Designing a nanobody against NusB

How can a binder cover exposed hydrophobic side chains while accommodating the charges around them? That is the problem posed by this mostly helical site on the transcription antitermination protein NusB from an Oscillospiraceae bacterium. All structures and changes in binding described here are predicted, not measured.

Target sequence: MAEKTITRREARELLLGLLFESEFRTDESYIEIYAASAEERLIPDDKYIKNAYYTIFEHKDKIDERIGKSANGWRADRLSKMSRSLLRLGAYEMMFESAIPFNVTINEVIELTKTYDDPKARTFINGVLNSMKSELEAEGVKKEERKK

Starting nanobody (VHH): QVQLVESGGGVVQTGDSLMLSCTVSGHTGGIKGYGWFRQTPRKQREFVAAIIVPILVRIYGNSVKGRFTVSRDNAKNMVYLRMNSLKPEDTAVYFCAVSVSKNYQFLDEGYYDYWGQGTQVTVSS

The two are predicted to dock like this:
Amino acid sequence: MAEKTITRREARELLLGLLFESEFRTDESYIEIYAASAEERLIPDDKYIKNAYYTIFEHKDKIDERIGKSANGWRADRLSKMSRSLLRLGAYEMMFESAIPFNVTINEVIELTKTYDDPKARTFINGVLNSMKSELEAEGVKKEERKK
Amino acid sequence: QVQLVESGGGVVQTGDSLMLSCTVSGHTGGIKGYGWFRQTPRKQREFVAAIIVPILVRIYGNSVKGRFTVSRDNAKNMVYLRMNSLKPEDTAVYFCAVSVSKNYQFLDEGYYDYWGQGTQVTVSS
Repeated sequence: MAEKTITRREARELLLGLLFESEFRTDESYIEIYAASAEERLIPDDKYIKNAYYTIFEHKDKIDERIGKSANGWRADRLSKMSRSLLRLGAYEMMFESAIPFNVTINEVIELTKTYDDPKARTFINGVLNSMKSELEAEGVKKEERKK
Repeated sequence: QVQLVESGGGVVQTGDSLMLSCTVSGHTGGIKGYGWFRQTPRKQREFVAAIIVPILVRIYGNSVKGRFTVSRDNAKNMVYLRMNSLKPEDTAVYFCAVSVSKNYQFLDEGYYDYWGQGTQVTVSS
């Protein structure tokens, strides 16, 4: 069977699963979790998934600090595990993915939120990500122009 | 209106493997999570494993990590619990359960809306 090629939307969903799963496996390193979960869930060797997952955990304090600032002082450790995972994915893209427009990230995270989180979480997550966009823009962060 | 039927229990020896099955029928389109719990006499139900759909994240209780595997066959509406390296302390009635809630409190038996009748697993020393 030929190796599977996945869409960026599918890759985000698989990444969300890794982030959420890690919340329950706190006695294992994020490296161990990735290796085991990729095998168990047949996660393809996808550069977006692997790079995002490792970057999020390598910079977890910085990402959580941004989330807390953009959530008007709410601490990341007080969020539900699912909401925190969604916001970490969104923050990763906004802070580290120069080729992904802010509004694409917001839209994609909100679609994931519709599937995986409490309906009330949509308004909160949308607000946090829009605040984060504004803050990053004010700090001079620019995204590359969209191609296609 | 979801119905659950467990099967595959039995008497085995320490170190053996066993696979439990759970047939899920009825209005399955709203299911957000599948869980396995077990109960011994004098104890409350213990969380064993869960799968969250459609993302298929798998969560395990600390006492079974590395030994048990939960899986799902969506086409057959079946959930499985493969139990390896069984120990006498794994002796229990095993229940499958499902939830339609997005609150994702999989460790809490109150999260689950529908339960099977259970299947006995007995592990001899």

Residues are numbered sequentially along each chain, not by an antibody scheme, and every mutation is in the binder. In the starting CDR2, P54 rests on target Y116, I55 on target E13, L16, G17 and Y116, V57 on target G17 and E21, and I59 on target F24. In CDR3, K102 hydrogen-bonds to the target backbone at K114 and T115, Y104 lies against target M82 and Y116, and F106 covers target F20 and F24. Framework K65 forms a salt bridge with target D27. Each design is made from, and compared with, the best so far, called the baseline.

1. Where does I55P/Y104I land relative to the baseline in predicted binding? Far below it. The design cannot be placed reliably on the target, so its new contacts are unknown. Proline constrains the backbone where I55 lay against a target helix, and isoleucine removes the ring that met target M82 and Y116. Either could be responsible.

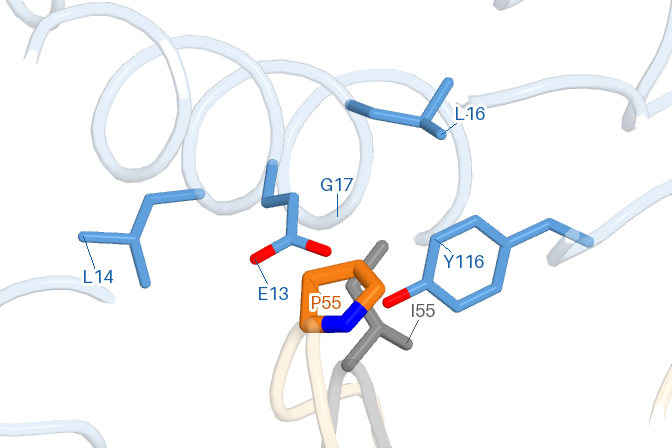
I55P with target E13, L16, G17 and Y116, showing the old side chain in gray, the new one in orange and target residues in blue. Here and below, any dashes link polar atoms that lie close in one sampled model; some don't hold up in repeat predictions, and the text doesn't count them.

2. Would I52L/I55Q be expected to help or hurt the interaction? Hurt. Binder I52 only grazes target F20, and leucine keeps its hydrophobic character. Glutamine puts a polar amide where I55 packed against target L16, G17 and Y116. That seems the likelier cost, but there is no dependable model of the complex to check it against.

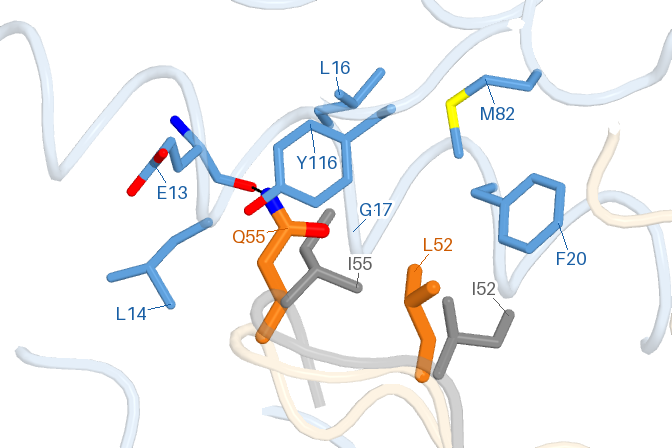
I52L/I55Q with target E13, L16, G17, F20, M82 and Y116.

3. Would you keep P54F/I55Y/V57Y/K102T or drop it? Drop it; predicted binding suffers. Three aromatic rings replace smaller side chains that fitted around target G17, E21 and Y116, which may crowd the interface. Threonine also lacks the reach of K102 toward the target backbone. Both ideas are conjecture, since the binding geometry is uncertain.

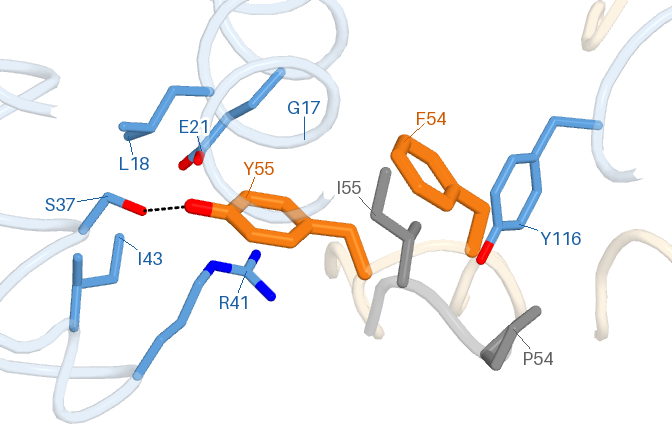
P54F/I55Y with target G17, L18, E21, R41 and Y116.

4. True or false: relative to the baseline, P54R/I59E is predicted to favor binding. False; it is predicted to disfavor binding strongly. Two nonpolar residues that rested on target Y116 and F24 become charged, and no trustworthy arrangement emerges. Burying a carboxylate against target F24 could be costly, although this pair does not separate the two mutations.

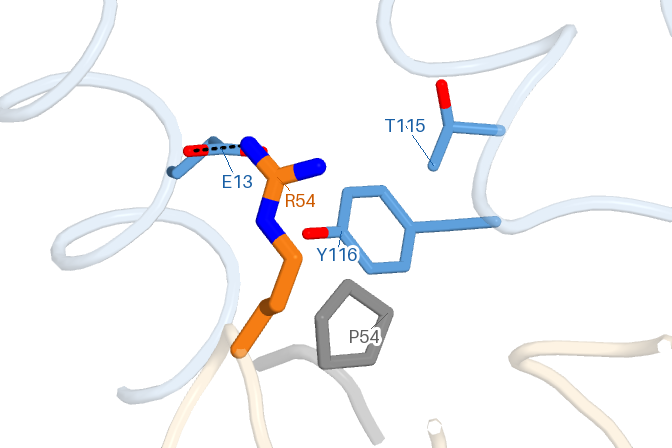
P54R with target E13, T115 and Y116.

5. Is I59L/Y104V a poorer predicted binder than the baseline? Yes, a poorer one. Leucine reshapes the side chain that met target F24, while valine is probably too short to span target M82 and Y116 as tyrosine did. The new contacts are unresolved, but hydrophobic character alone appears insufficient across these two positions.

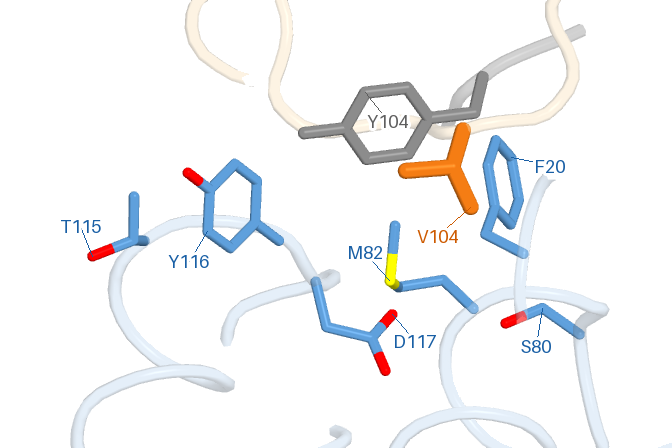
Y104V with target F20, M82, T115, Y116 and D117.

6. Where does the prediction put P54Y/L56Y/I59V/F106M relative to the baseline? Far below it. Tyrosines add bulk where P54 met target Y116 and L56 brushed target R41. Meanwhile, both side chains covering target F24 change, one shrinking and the other losing its ring. With four mutations and no reliable placement, the loss cannot be assigned to any one.

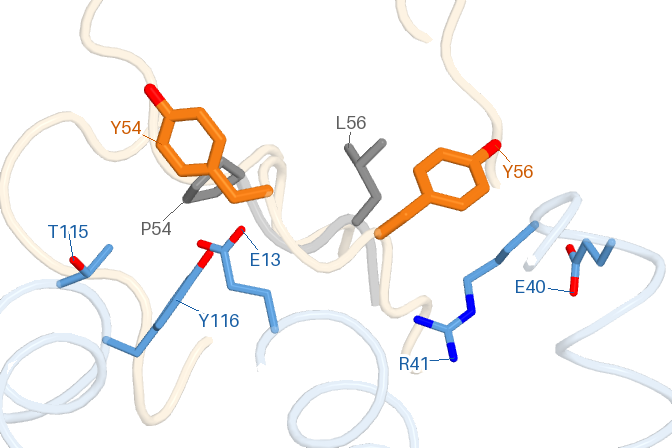
P54Y/L56Y with target E13, E40, R41, T115 and Y116.

7. Would N103D help or hurt the modelled interaction? Help. Neither asparagine nor aspartate makes a lasting contact with the target here. Elsewhere, binder V57 gains packing against target F20, and binder K65 loses its salt bridge to target D27. The contacts do not readily explain the gain, which might reflect loop shape or overall charge. N103D enters the baseline.

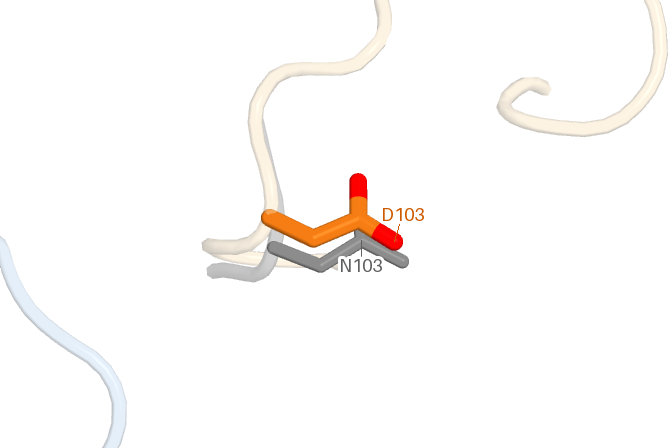
N103D, with no target residue near enough to be drawn.

8. Would you keep or drop V57E/Y104F? Drop it; computed binding falls sharply. Binder V57 sat against target G17, F20 and E21, so glutamate there could face both burial and a like charge. Phenylalanine keeps the ring of Y104, a residue that hydrogen-bonded to the backbone of target Y116, but lacks its hydroxyl. The complex is too uncertain to distinguish these effects.

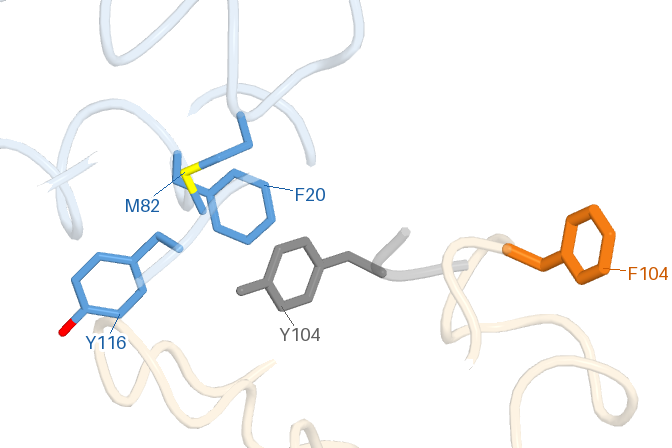
Y104F, laid onto the earlier design's pose, with target F20, M82 and Y116.

9. True or false: I52W/P54G/I55V/Y104N would improve predicted binding over the baseline. False; the prediction is much worse. P54, I55 and Y104 all leaned on target Y116, and each becomes smaller, while tryptophan adds bulk near target F20. Lost packing, crowding or a looser loop could all contribute, and no clear binding mode is found.

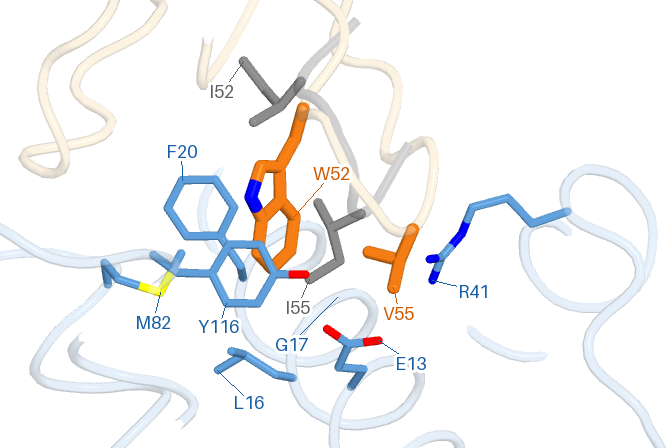
I52W/I55V with target L16, G17, F20, R41 and Y116.

10. Is P54R/I55L/R58K/V100F expected to be a poorer binder than the baseline? No, a better one. R54 retains packing against target Y116 and adds a salt bridge to target E13, while K58 adds one to target E40. L55 preserves the contacts of isoleucine, including a backbone hydrogen bond to target R41, and position 100 has no steady contact before or after. The charge pairs are a plausible, unisolated cause, and they cast suspicion on I59E in design 4. All four mutations carry forward.

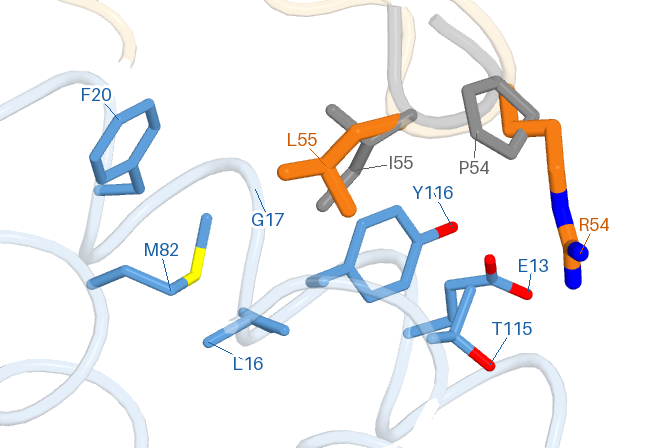
P54R/I55L with target E13, L16, G17, F20 and Y116.

11. Where does I52V/L56G stand against the baseline in computed binding? Above it. V52 only skims target F20, against which I52 had come to pack, and G56 is as marginal to target R41 as leucine was. No new contact accounts for the improvement, though smaller residues may let CDR2 settle with less strain. Both mutations join the baseline.

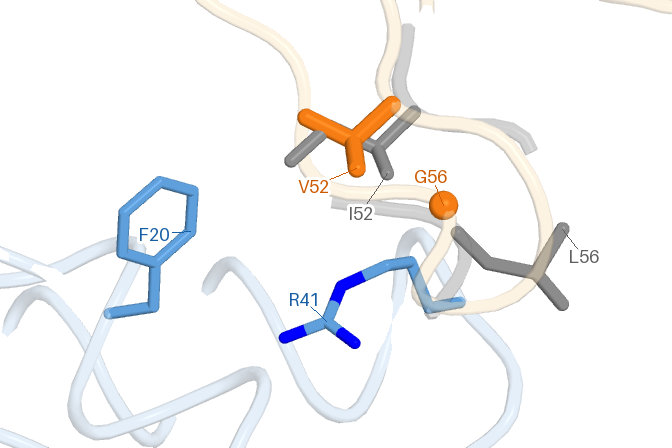
I52V/L56G with target F20 and R41.

12. Would Y104N/F106L help or hurt predicted binding? Hurt. N104 still touches target F20 and hydrogen-bonds to the backbone of target Y116, but it no longer packs against M82 or Y116. L106 keeps target F20 and gives up F24, which binder L107 now contacts. Binder K102 also loses its hydrogen bond to target T115. Thinner coverage of the hydrophobic patch is a reasonable explanation.

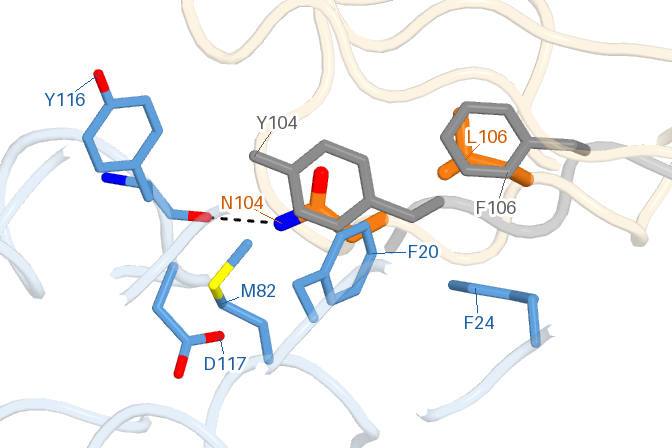
Y104N/F106L with target F20, F24, M82 and Y116.

13. Is L55D one to keep or to drop? Drop it; predicted binding suffers badly. Leucine lay against target G17 and Y116, whereas the aspartate design has no convincing placement. This single mutation shows that position 55 matters in its own right. A carboxylate would probably have to shed water to occupy this nonpolar spot, close to the like charge of target E13.

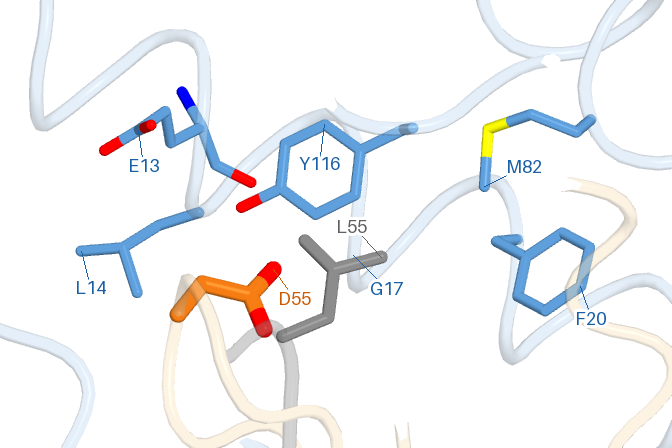
L55D with target E13, G17, F20, M82 and Y116.

14. True or false: compared with the baseline, I59V/Y104W is expected to favor binding. True. V59 still meets target F24. Like tyrosine, W104 packs against target F20, M82 and Y116 and hydrogen-bonds to the Y116 backbone. Its larger ring may fill the space better, although valine could also contribute. The gain comes despite the loss of binder K65's salt bridge to target E28 and binder K102's hydrogen bond to target T115. This design becomes the baseline.

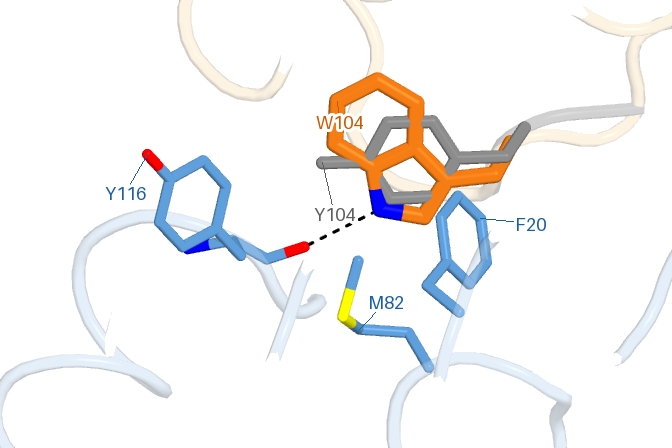
Y104W with target F20, M82 and Y116.

15. Where does L55P/G56P land relative to the baseline in modelled binding? Far below it. P55 keeps target G17 and Y116 and adds F20, and P56 takes over the backbone hydrogen bond to target R41. However, binder W104 loses its packing against target Y116. Consecutive prolines may force an awkward loop shape, since the contact changes alone seem modest for so large a drop.

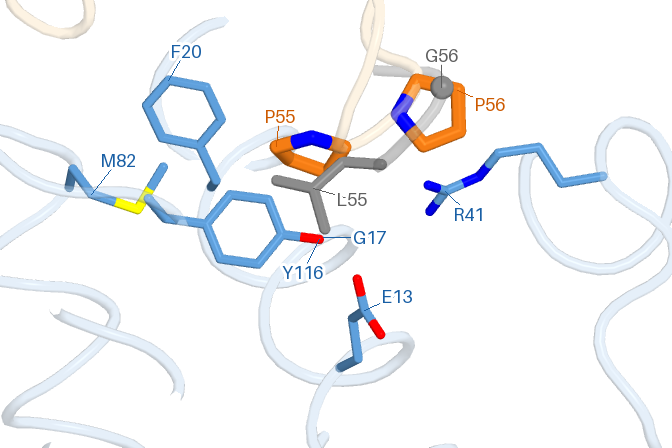
L55P/G56P with target G17, F20, R41 and Y116.

16. Is V59I/F106Y predicted to help or hurt the interaction? Hurt, by a wide margin. I59 still meets target F24 and Y106 still covers target F20 and F24, while binder L55 loses its backbone hydrogen bond to target R41. These contacts explain little. Because earlier baselines carried I59, the new hydroxyl beside nonpolar rings is the stronger suspect, but it is not tested alone.

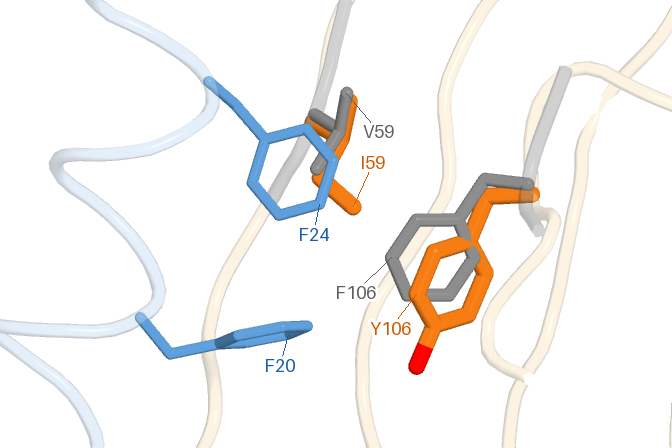
V59I/F106Y with target F20 and F24.

17. Would you keep V52S/R54H or drop it? Drop it; computed binding is far weaker. H54 stays against target Y116 but loses arginine's hydrogen bond to that residue and its salt bridge to target E13. S52 gives up a faint contact with target F20. Histidine, shorter and mostly neutral, probably substitutes poorly for arginine, though serine may also unsettle the loop.

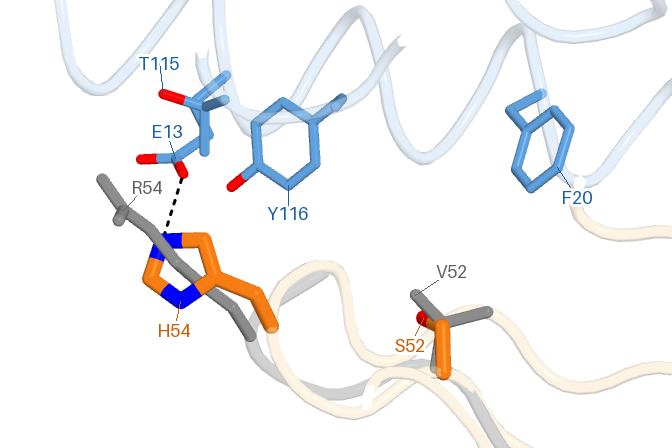
V52S/R54H with target E13, F20, T115 and Y116.

18. True or false: relative to the baseline, W104Y/F106L is predicted to favor binding. False; predicted binding is about the same. Y104 keeps the packing against target F20, M82 and Y116 without the backbone hydrogen bond, and L106 keeps target F24 but not F20. New contacts from binder R54 and K102 to target T115 may compensate, although K102 loses its hydrogen bond to target D117. The tolerance of leucine here suggests that Y104N was the greater liability in design 12. The baseline stays unchanged.

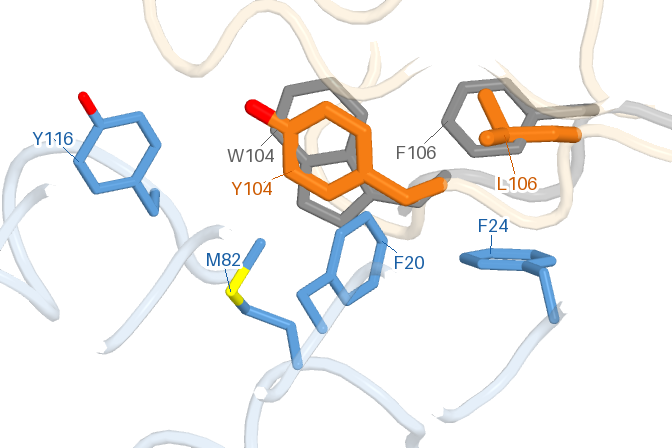
W104Y/F106L with target F20, F24, M82 and Y116.

The best overall is design 14, which carries I52V/P54R/I55L/L56G/R58K/I59V/V100F/N103D/Y104W. It is predicted to bind far better than the starting nanobody, and its interface is modelled with confidence.

Final sequence: QVQLVESGGGVVQTGDSLMLSCTVSGHTGGIKGYGWFRQTPRKQREFVAAIVVRLGVKVYGNSVKGRFTVSRDNAKNMVYLRMNSLKPEDTAVYFCAVSFSKDWQFLDEGYYDYWGQGTQVTVSS

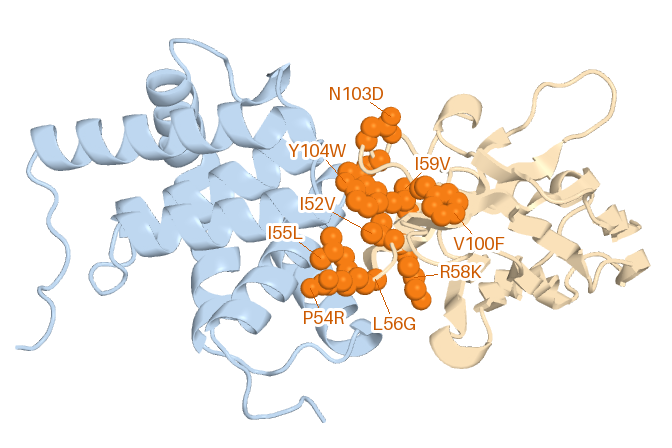
The final complex, with the target in pale blue, the binder in pale orange and the side chains that differ from the start as orange spheres.

For this target, the predictions favor a hydrophobic center flanked by positive charges. At the center, binder position 104 does best with an aromatic ring, tryptophan or tyrosine, across target F20, M82 and Y116. Aliphatic L55, V57 and V59 cover target G17, F20, F24 and Y116. F106 adds to this cover, although leucine is tolerated alongside Y104. At the edges, binder R54 and K58 pair with target E13 and E40, and K102 reaches the target backbone at K114 and D117. Aspartate at 103 and the small pair V52 and G56 are also favored, for reasons the contacts leave unclear.

The predictions disfavor acidic residues in the hydrophobic center, directly at binder position 55 and by inference at 57 and 59. Designs with small side chains at 104, proline at 55, added aromatic bulk in CDR2, tyrosine at 106 or V52S/R54H also fare poorly. Those mutations all come in combinations, so they are best avoided as likely, though unproven, causes of weaker predicted binding.